Researcher: The target is a PII-like signaling protein from Burkholderiales.

Target sequence: MSPVMNNTKWEELRLRMCGLGALSPQFRVRNLHSGYLSAWDGEWFHHFYGRHEEDEWVEISVTSAAQREAVLRVLRSVHVPGVTTGTGFKIFGYVPLGTHVGYL

Starting antibody Fv: VH: EVQLVQSGAEVKKPGESLKISCKGSGYTFTSYSMGWVRQMPGKGLEWMGYIYIRRDETRYSEKFKVQVTISADKSISTAYLQWSSLKASDTAMYYCARIGPSTGYRGALDVWGQGTLVTVSS VL: DIVMTQTPLSLSVTPGQPASISCRSSQSLLPDIAFLFRHWYLQKPGQSPQLLIYEASKRFSGVPDRFSGSGSGTDFTLKISRVEAEDVGVYYCMQSLQPPFTFGQGTKVEIK

Folding the sequences together gives this model.
């Protein structure tokens, strides 16, 4: 697995998601080593602070067009590696070695 | 009406243990974090740390990490600040304060308890 | 840790005159959104601190409109357009951008 994010980008992401206020989305995190998938969580301010060395990917859920647009603007401004999903977005912390990574 | 009511003033000797409380009412206790702030006599405000009550998760300022324990009892909507062995330098006013979520107030301390004066005399 | 520096530390004001308190942070991390994580508190004599201004410029419920806040990046200001006797106390700025949260040293406001 090859890292595609750094702590500076993760911290900017956290703070900019806090900046969305009422449009702030739910997120969940997959652990790189255990494969554990967290419950959905809206608490970017308290729970997303710190180290992300074990974050394989972060999934974001959006429930309205306004929220989707606001969230996408944040993801683009941070320039995160990720994809759209049926219900939102997935942001990669790590990808398999040799994987081409798209950016949102 | 959101309220935080703290336990009464304490006079202790060095080496004694102490647990002070902060009871929340008028809101969903488990939906917010609770912070603790120290004010030494004649001094400014100092952040000690907080507890995210829903998951019983604590985070401390490095200065206080081994000095105190922060905890909560969800069944009675009460947060705690605890010392196992008090020192004279622990003499201060201690405030609990509710921490605004990421969806509003962005970490502002919107509701404060009345304070608990802890006096540790040698 | 982000250091918050207030100036002045003490202010003696004639009633009805304006007052201005500055707060500067030691770091300029994400200067375009830093204002969202800056807050002001008033501690009146013998009382707990109370939230006055949040997110740099928003007045908390019940706060008179003679209080205003502004600023961006590292520099933030609290203004009182006409100081009244009930405004005496110690004013603190605070940052919630990065844990640990940090307060300024406080500015004591007194009436002449």
């Amino acid at each position: 697995m090859s890292p595609v994010m750094n702590n500076t980008k993760w911290e900017e992401l956290r703070l900019r998601m806090c900046g969305l206020g009422a449009l702030s989305p739910q997120f969940r995190v997959r652990n790189l080593h255990s494969g554990y998938l967290s419950a959905w969580d809206g608490e970017w301010f308290h729970h997303f602070y710190g180290r992300h060395e074990e974050d394989e990917w972060v999934e974001i859920s959006v429930t309205s067009a306004a929220q989707r647009e606001a969230v996408l603007r944040v993801l683009r401004s941070v320039h995160v590696p990720g994809v759209t999903t049926g219900t939102g977005f997935k942001i990669f912390g790590y990808v398999p070695l040799g994987t081409h990574v798209g950016y949102l | 009406e959101v309220q935080l009511v703290q336990s009464g003033a304490e006079v202790k000797k060095p080496g004694e243990s102490l647990k002070i409380s902060c009871k929340g009412s008028g809101y969903t206790f488990t939906s917010y974090s609770m912070g603790w702030v120290r004010q030494m006599p004649g001094k400014g405000l100092e952040w000690m740390g907080y507890i995210y009550i829903r998951r019983d998760e604590t985070r401390y300022s490095e200065k206080f990490k081994v000095q105190v324990t922060i905890s909560a009892d969800k069944s009675i909507s009460t947060a705690y600040l605890q010392w196992s062995s008090l020192k004279a330098s622990d003499t201060a006013m201690y405030y609990c304060a509710r921490i605004g979520p990421s969806t509003g107030y962005r970490g502002a301390l919107d509701v404060w308890g009345q304070g608990t004066l802890v006096t540790v005399s040698s | 840790d982000i250091v918050m520096t207030q100036t002045p530390l003490s202010l003696s004001v004639t009633p009805g005159q304006p007052a201005s308190i500055s707060c500067r942070s030691s770091q300029s991390l994400l200067p375009d959104i830093a204002f969202l994580f800056r807050h002001w508190y008033l501690q009146k004599p013998g009382q707990s601190p109370q939230l006055l201004i949040y997110e740099a410029s928003k007045r908390f419920s019940g706060v008179p409109d003679r209080f205003s806040g502004s600023g961006s990046g590292t520099d933030f200001t609290l203004k009182i357009s006409r100081v009244e006797a009930e405004d005496v106390g110690v004013y603190y700025c605070m940052q919630s951008l990065q844990p640990p949260f940090t307060f300024g040293q406080g500015t004591k406001v007194e009436i002449k």

Modeller: Every structure and binding outcome here is a computed prediction, not a measurement.

Researcher: Numbering sequentially along each chain, what does heavy arginine 106 to histidine do?

Modeller: Predicted binding is essentially unchanged, so the starting design remains the incumbent. In CDR-H3, histidine keeps arginine's hydrogen bond to the backbone of target Cys18 and also rests against that residue. Elsewhere, heavy Ser102 gains a hydrogen bond to target Glu43, while heavy Ser33 loses contact with target His46.

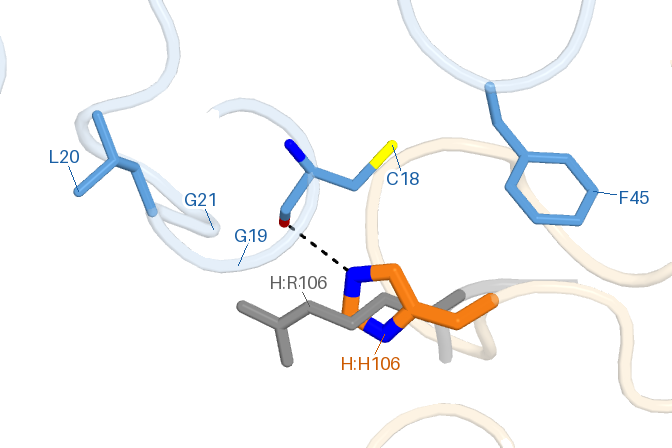
Heavy arginine 106 to histidine, with the old side chain gray, the new one orange, and target residues including Cys18 and Phe45 blue. Only one of the repeated predictions is pictured each time, with dashes for its possible hydrogen bonds; the text counts only contacts that most of the models share.

Researcher: What about heavy serine 33 to methionine, heavy threonine 103 to asparagine and light leucine 30 to asparagine?

Modeller: That variant ranks far worse. Light Leu30 lies against target Glu12 and Leu15, heavy Ser33 meets target His46, and heavy Thr103 grazes target Gly21. The variant cannot be placed reliably, so lost hydrophobic cover or crowding by methionine are only possibilities.

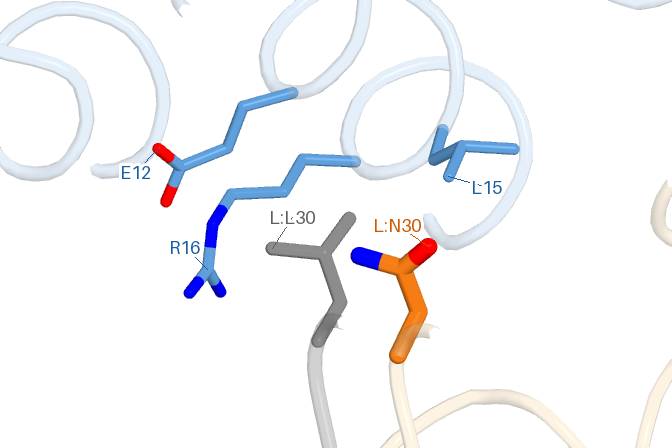
Light leucine 30 to asparagine, near target Glu12, Leu15 and Arg16.

Researcher: And heavy arginine 59 to asparagine, heavy glycine 107 to leucine and light aspartate 32 to phenylalanine?

Modeller: Predicted binding is sharply reduced, and no dependable complex emerges. Phenylalanine cannot replace the salt bridge from light Asp32 to target Arg16. The heavy substitutions may also matter, although Arg59 only brushes target His46 and Tyr49, and Gly107 target Phe45.

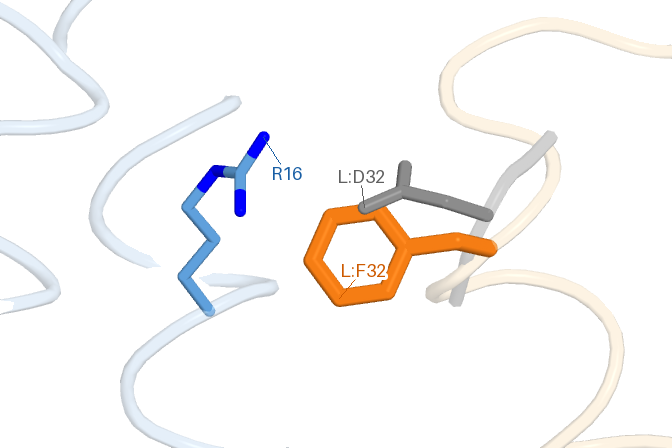
Light aspartate 32 to phenylalanine, beside target Arg16.

Researcher: How does light leucine 97 to isoleucine fare?

Modeller: It is predicted to bind better and becomes the incumbent. Both CDR-L3 residues contact target Leu15, but isoleucine lacks leucine's backbone hydrogen bond to target Arg14. Its different branching may fit better, though the contacts don't explain the gain.

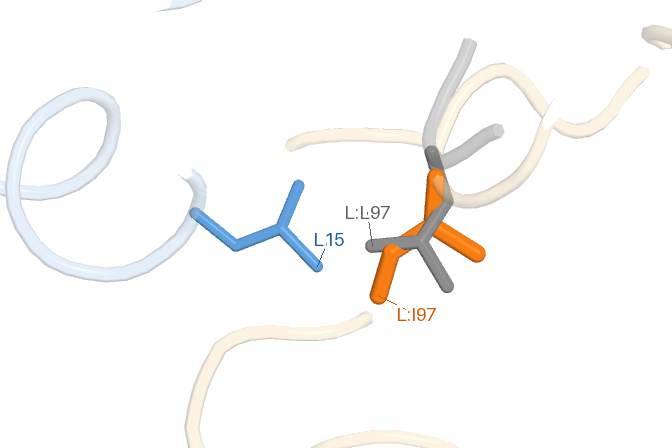
Light leucine 97 to isoleucine, beside target Leu15.

Researcher: What follows from heavy isoleucine 99 to methionine, light proline 31 to lysine and light phenylalanine 101 to tyrosine?

Modeller: The variant comes out behind in the prediction. Heavy Met99 still meets target His46, light Tyr101 still meets target Phe45, and light position 31 has no lasting target contact either way. These contacts leave the loss unexplained.

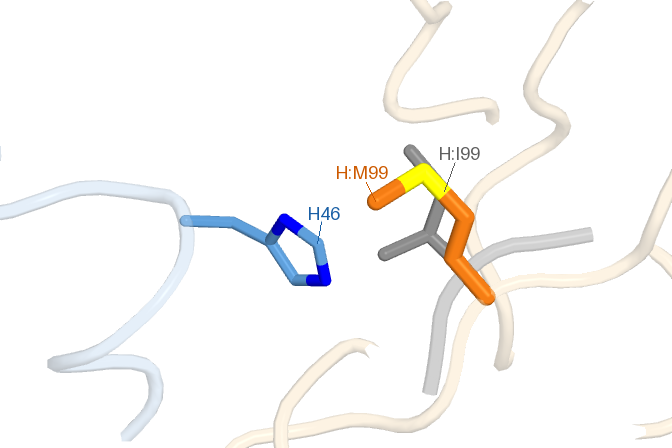
Heavy isoleucine 99 to methionine, beside target His46.

Researcher: And heavy glutamate 57 to serine, heavy serine 102 to alanine and light isoleucine 97 to leucine?

Modeller: Together they are predicted to diminish binding. In the incumbent, heavy Ser102 touches target Cys18 and Phe45 and hydrogen-bonds with target Gly42 and Glu43. Alanine, lacking the hydroxyl, keeps only the Cys18 contact. Heavy position 57 loses a faint touch on target His47, and light Leu97 undoes the earlier favorable substitution, so the cost may be shared.

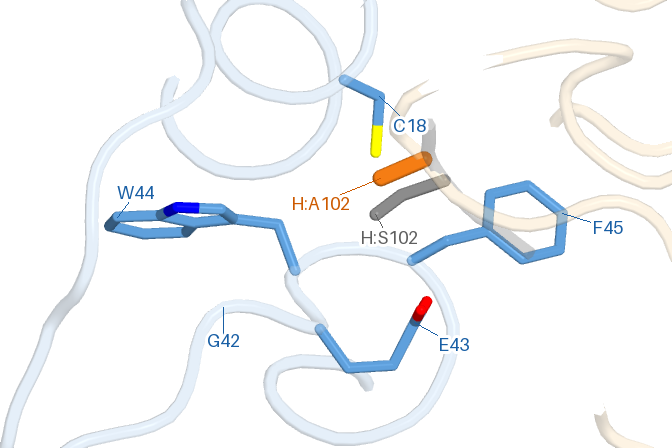
Heavy serine 102 to alanine, with target Cys18, Gly42, Glu43 and Phe45.

Researcher: What about light leucine 30 to lysine, light isoleucine 33 to glutamine and light proline 99 to valine?

Modeller: This ranks far worse, with no trustworthy placement. Light Leu30 and Ile33 both cover target Leu15, while light Pro99 rests on target Tyr49. Polar replacements probably suit that leucine poorly, and lysine might be repelled by nearby target Arg16.

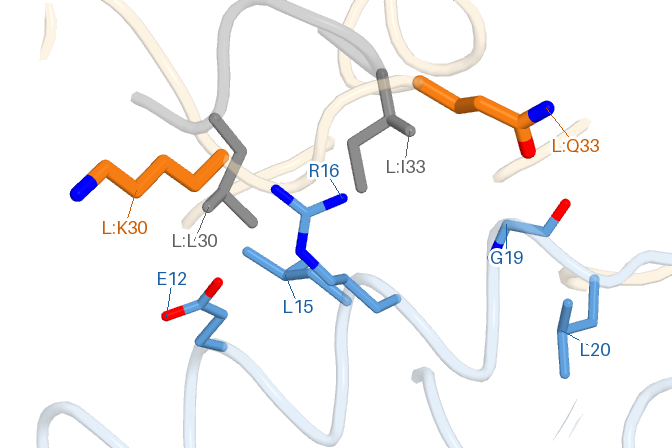
Light leucine 30 to lysine and isoleucine 33 to glutamine, near target Glu12, Leu15 and Arg16.

Researcher: What does light phenylalanine 37 to valine do?

Modeller: Alone, it is predicted to diminish binding greatly. The CDR-L1 ring spans target Leu15, Cys18 and Phe45, linking two helical stretches. The variant's binding arrangement is uncertain, but valine is presumably too small to fill that hydrophobic space.

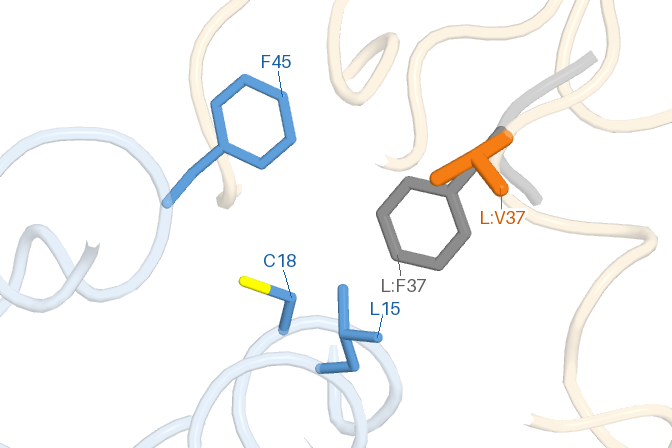
Light phenylalanine 37 to valine, among target Leu15, Cys18 and Phe45.

Researcher: And heavy isoleucine 99 to methionine, heavy serine 102 to threonine and light serine 96 to valine?

Modeller: This variant comes out far ahead in the prediction and becomes the incumbent. Heavy Thr102 keeps serine's contact with target Cys18 and its backbone hydrogen bond to target Glu43. It gives up the bond to target Gly42 and packing against target Phe45, but adds hydrogen bonds to Glu43 and the target backbone at Trp44 and Phase45's place in the helix. Light Val96 settles against target Phe45, which serine only grazes, and heavy Met99 stays on target His46. Heavy Tyr50 and Tyr52 gain hydrogen bonds to target His46 and Asp41, respectively. A better-placed hydroxyl and added hydrophobic contact plausibly help, but no substitution is isolated.

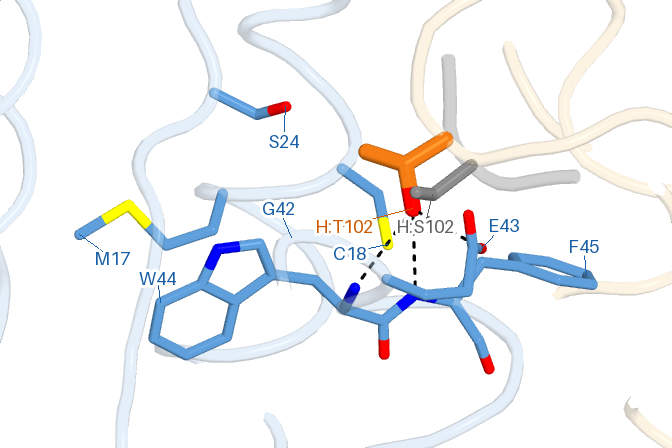
Heavy serine 102 to threonine, with target Cys18, Glu43, Trp44 and Phe45.

Researcher: How about heavy glutamate 57 to arginine, heavy arginine 106 to lysine and light isoleucine 97 to leucine?

Modeller: Predicted binding is reduced. Heavy Lys106 and light Leu97 preserve the contacts with target Cys18 and Leu15. Heavy Glu57 now hydrogen-bonds to target His47, whereas arginine merely skims target Tyr49. Heavy Tyr50 and Tyr52 also lose their hydrogen bonds, suggesting that the charge reversal unsettles CDR-H2.

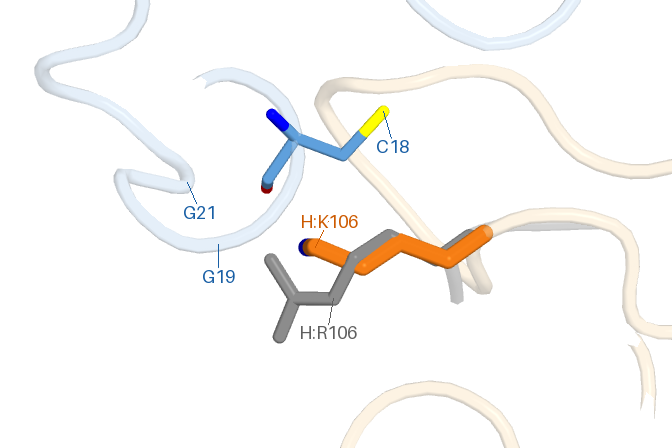
Heavy arginine 106 to lysine, near target Cys18, Gly19 and Gly21.

Researcher: What about heavy tyrosine 50 to glutamine, heavy tyrosine 52 to arginine and light isoleucine 97 to aspartate?

Modeller: It is predicted to bind worse. Heavy Gln50 and Arg52 hydrogen-bond to target His46 and His47, respectively, but most of the tyrosines' packing disappears, as does the salt bridge from heavy Arg55 to target Asp41. Light Asp97 still touches target Leu15 and adds a backbone bond to target Arg14. That bond and extra CDR-L1 contacts apparently cannot compensate.

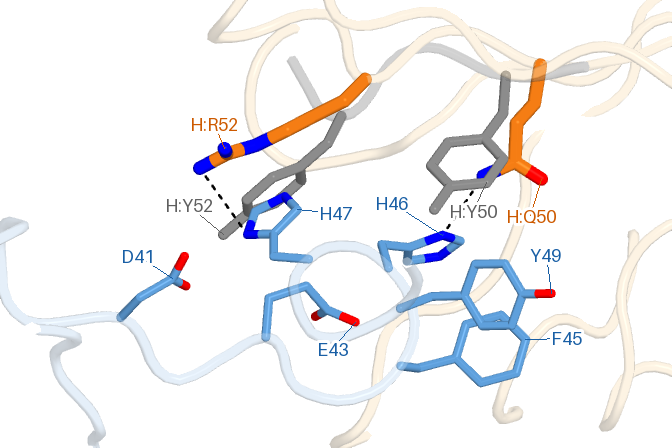
Heavy tyrosine 50 to glutamine and tyrosine 52 to arginine, near target Asp41, His46 and His47.

Researcher: And heavy arginine 55 to histidine, light aspartate 32 to glutamine and light leucine 36 to histidine?

Modeller: The variant falls far behind in the prediction and has no reliable bound structure. It removes the charged partners of target Asp41 (heavy Arg55) and target Arg16 (light Asp32). Losing those salt bridges seems a likelier cause than replacing light Leu36, which hardly reaches target Gly19.

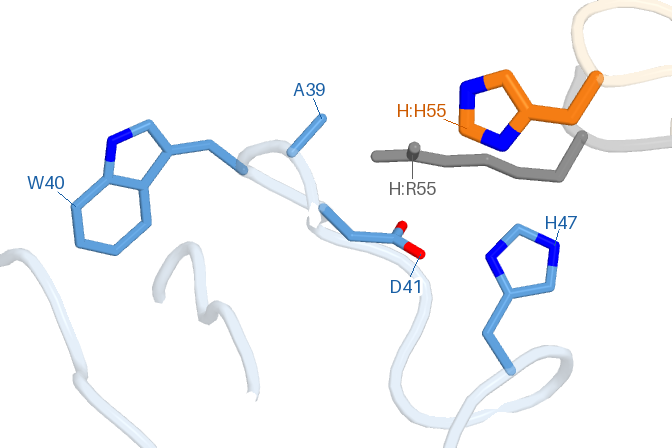
Heavy arginine 55 to histidine, near target Trp40, Asp41 and His47.

Researcher: What happens with heavy arginine 59 to tyrosine, heavy threonine 102 to arginine and light isoleucine 33 to tyrosine?

Modeller: It ranks far worse, and its contacts cannot be assigned with confidence. Arginine is probably too bulky for the niche where heavy Thr102 bonds to the target backbone. The variant also risks the hydrogen bond from heavy Arg59 to target Tyr49 and the fit of light Ile33 against target Leu15 and Arg16.

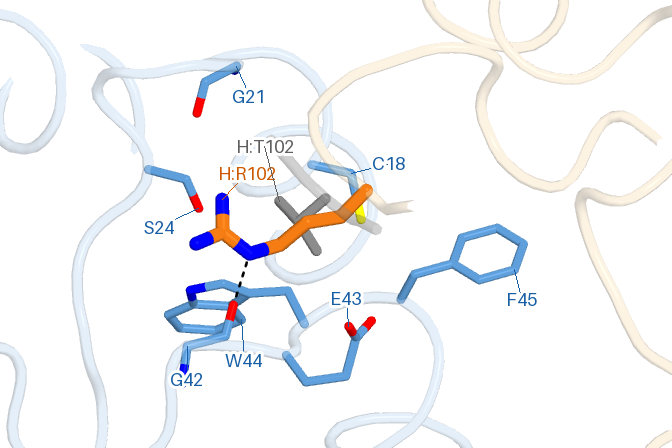
Heavy threonine 102 to arginine, with target Cys18, Glu43, Trp44 and Phe45.

Researcher: And heavy tyrosine 50 to phenylalanine, heavy glutamate 57 to tyrosine and heavy arginine 106 to threonine?

Modeller: These are predicted to diminish binding. Heavy Phe50 still lies against target His46, heavy Tyr57 just grazes it, and heavy Thr106 meets target Cys18 and Phe45. However, each position loses its hydrogen bond, as do heavy Tyr52 and Arg55. Packing seems an inadequate replacement for those polar links.

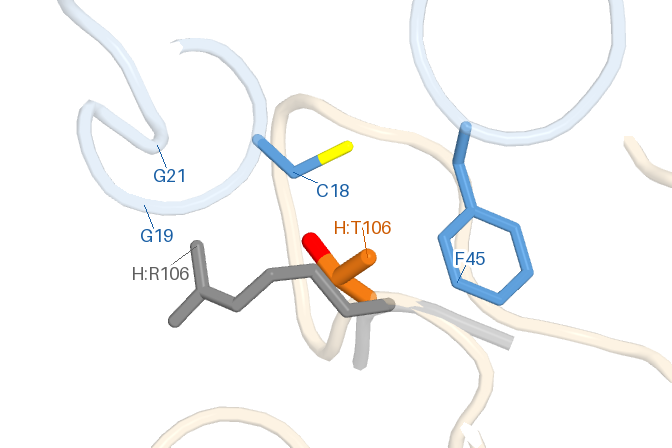
Heavy arginine 106 to threonine, near target Cys18 and Phe45.

Researcher: What about heavy tyrosine 50 to histidine, heavy methionine 99 to valine and light proline 99 to isoleucine?

Modeller: That ranks worse. Heavy Val99 and light Ile99 retain contact with target His46 and Tyr49, respectively. The shorter heavy His50 loses the bond to the His46 backbone, and heavy Tyr52 lets go of target Asp41, which may account for the decline.

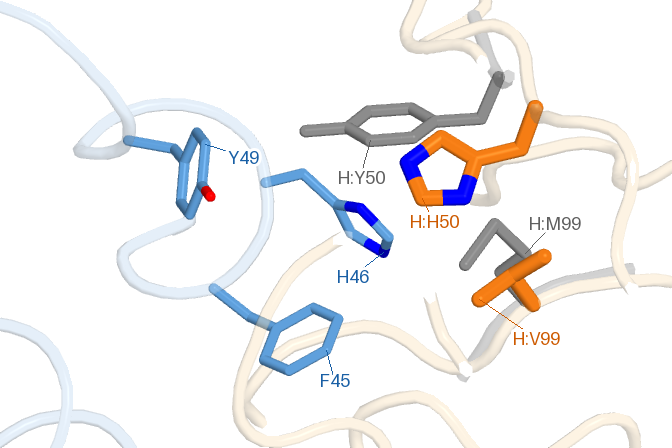
Heavy tyrosine 50 to histidine and methionine 99 to valine, near target Phe45, His46 and Tyr49.

Researcher: Which design is best overall?

Modeller: The one carrying light Ile97, light Val96, heavy Met99 and heavy Thr102. It is predicted to bind far better than the start, with moderate confidence in its interface.

Its sequence: VH: EVQLVQSGAEVKKPGESLKISCKGSGYTFTSYSMGWVRQMPGKGLEWMGYIYIRRDETRYSEKFKVQVTISADKSISTAYLQWSSLKASDTAMYYCARMGPTTGYRGALDVWGQGTLVTVSS VL: DIVMTQTPLSLSVTPGQPASISCRSSQSLLPDIAFLFRHWYLQKPGQSPQLLIYEASKRFSGVPDRFSGSGSGTDFTLKISRVEAEDVGVYYCMQVIQPPFTFGQGTKVEIK

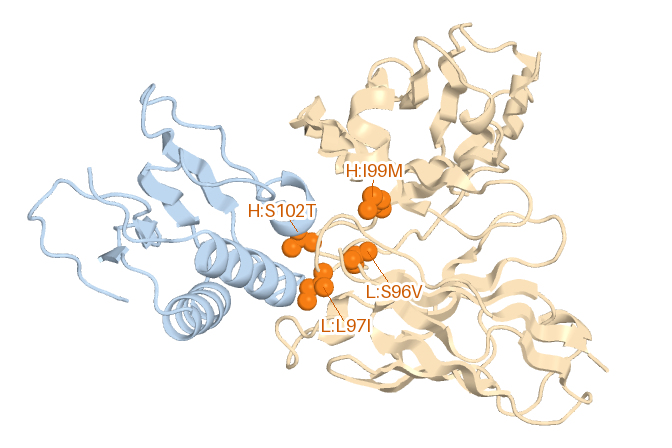
The whole final complex, with the target pale blue, the binder pale orange and side chains differing from the start as orange spheres.

Researcher: What does this target want from a binder?

Modeller: The predictions favor hydrophobic cover over target Leu15, Cys18 and Phe45. Light Phe37 and Ile97 have the clearest support, joined by light Leu30, Ile33, Val96 and Phe101. Other preferences are inferred from combined substitutions: a small hydroxyl side chain at heavy 102, preferably threonine; tyrosines at heavy 50 and 52, which both pack and hydrogen-bond around target His46 and Asp41; and heavy Glu57 beside target His47. Heavy Arg55 and light Asp32 supply opposite charges to target Asp41 and Arg16. The predictions discourage shrinking light Phe37, making the hydrophobic cover polar, putting bulk at heavy 102, or removing those salt bridges and CDR-H2 hydrogen bonds.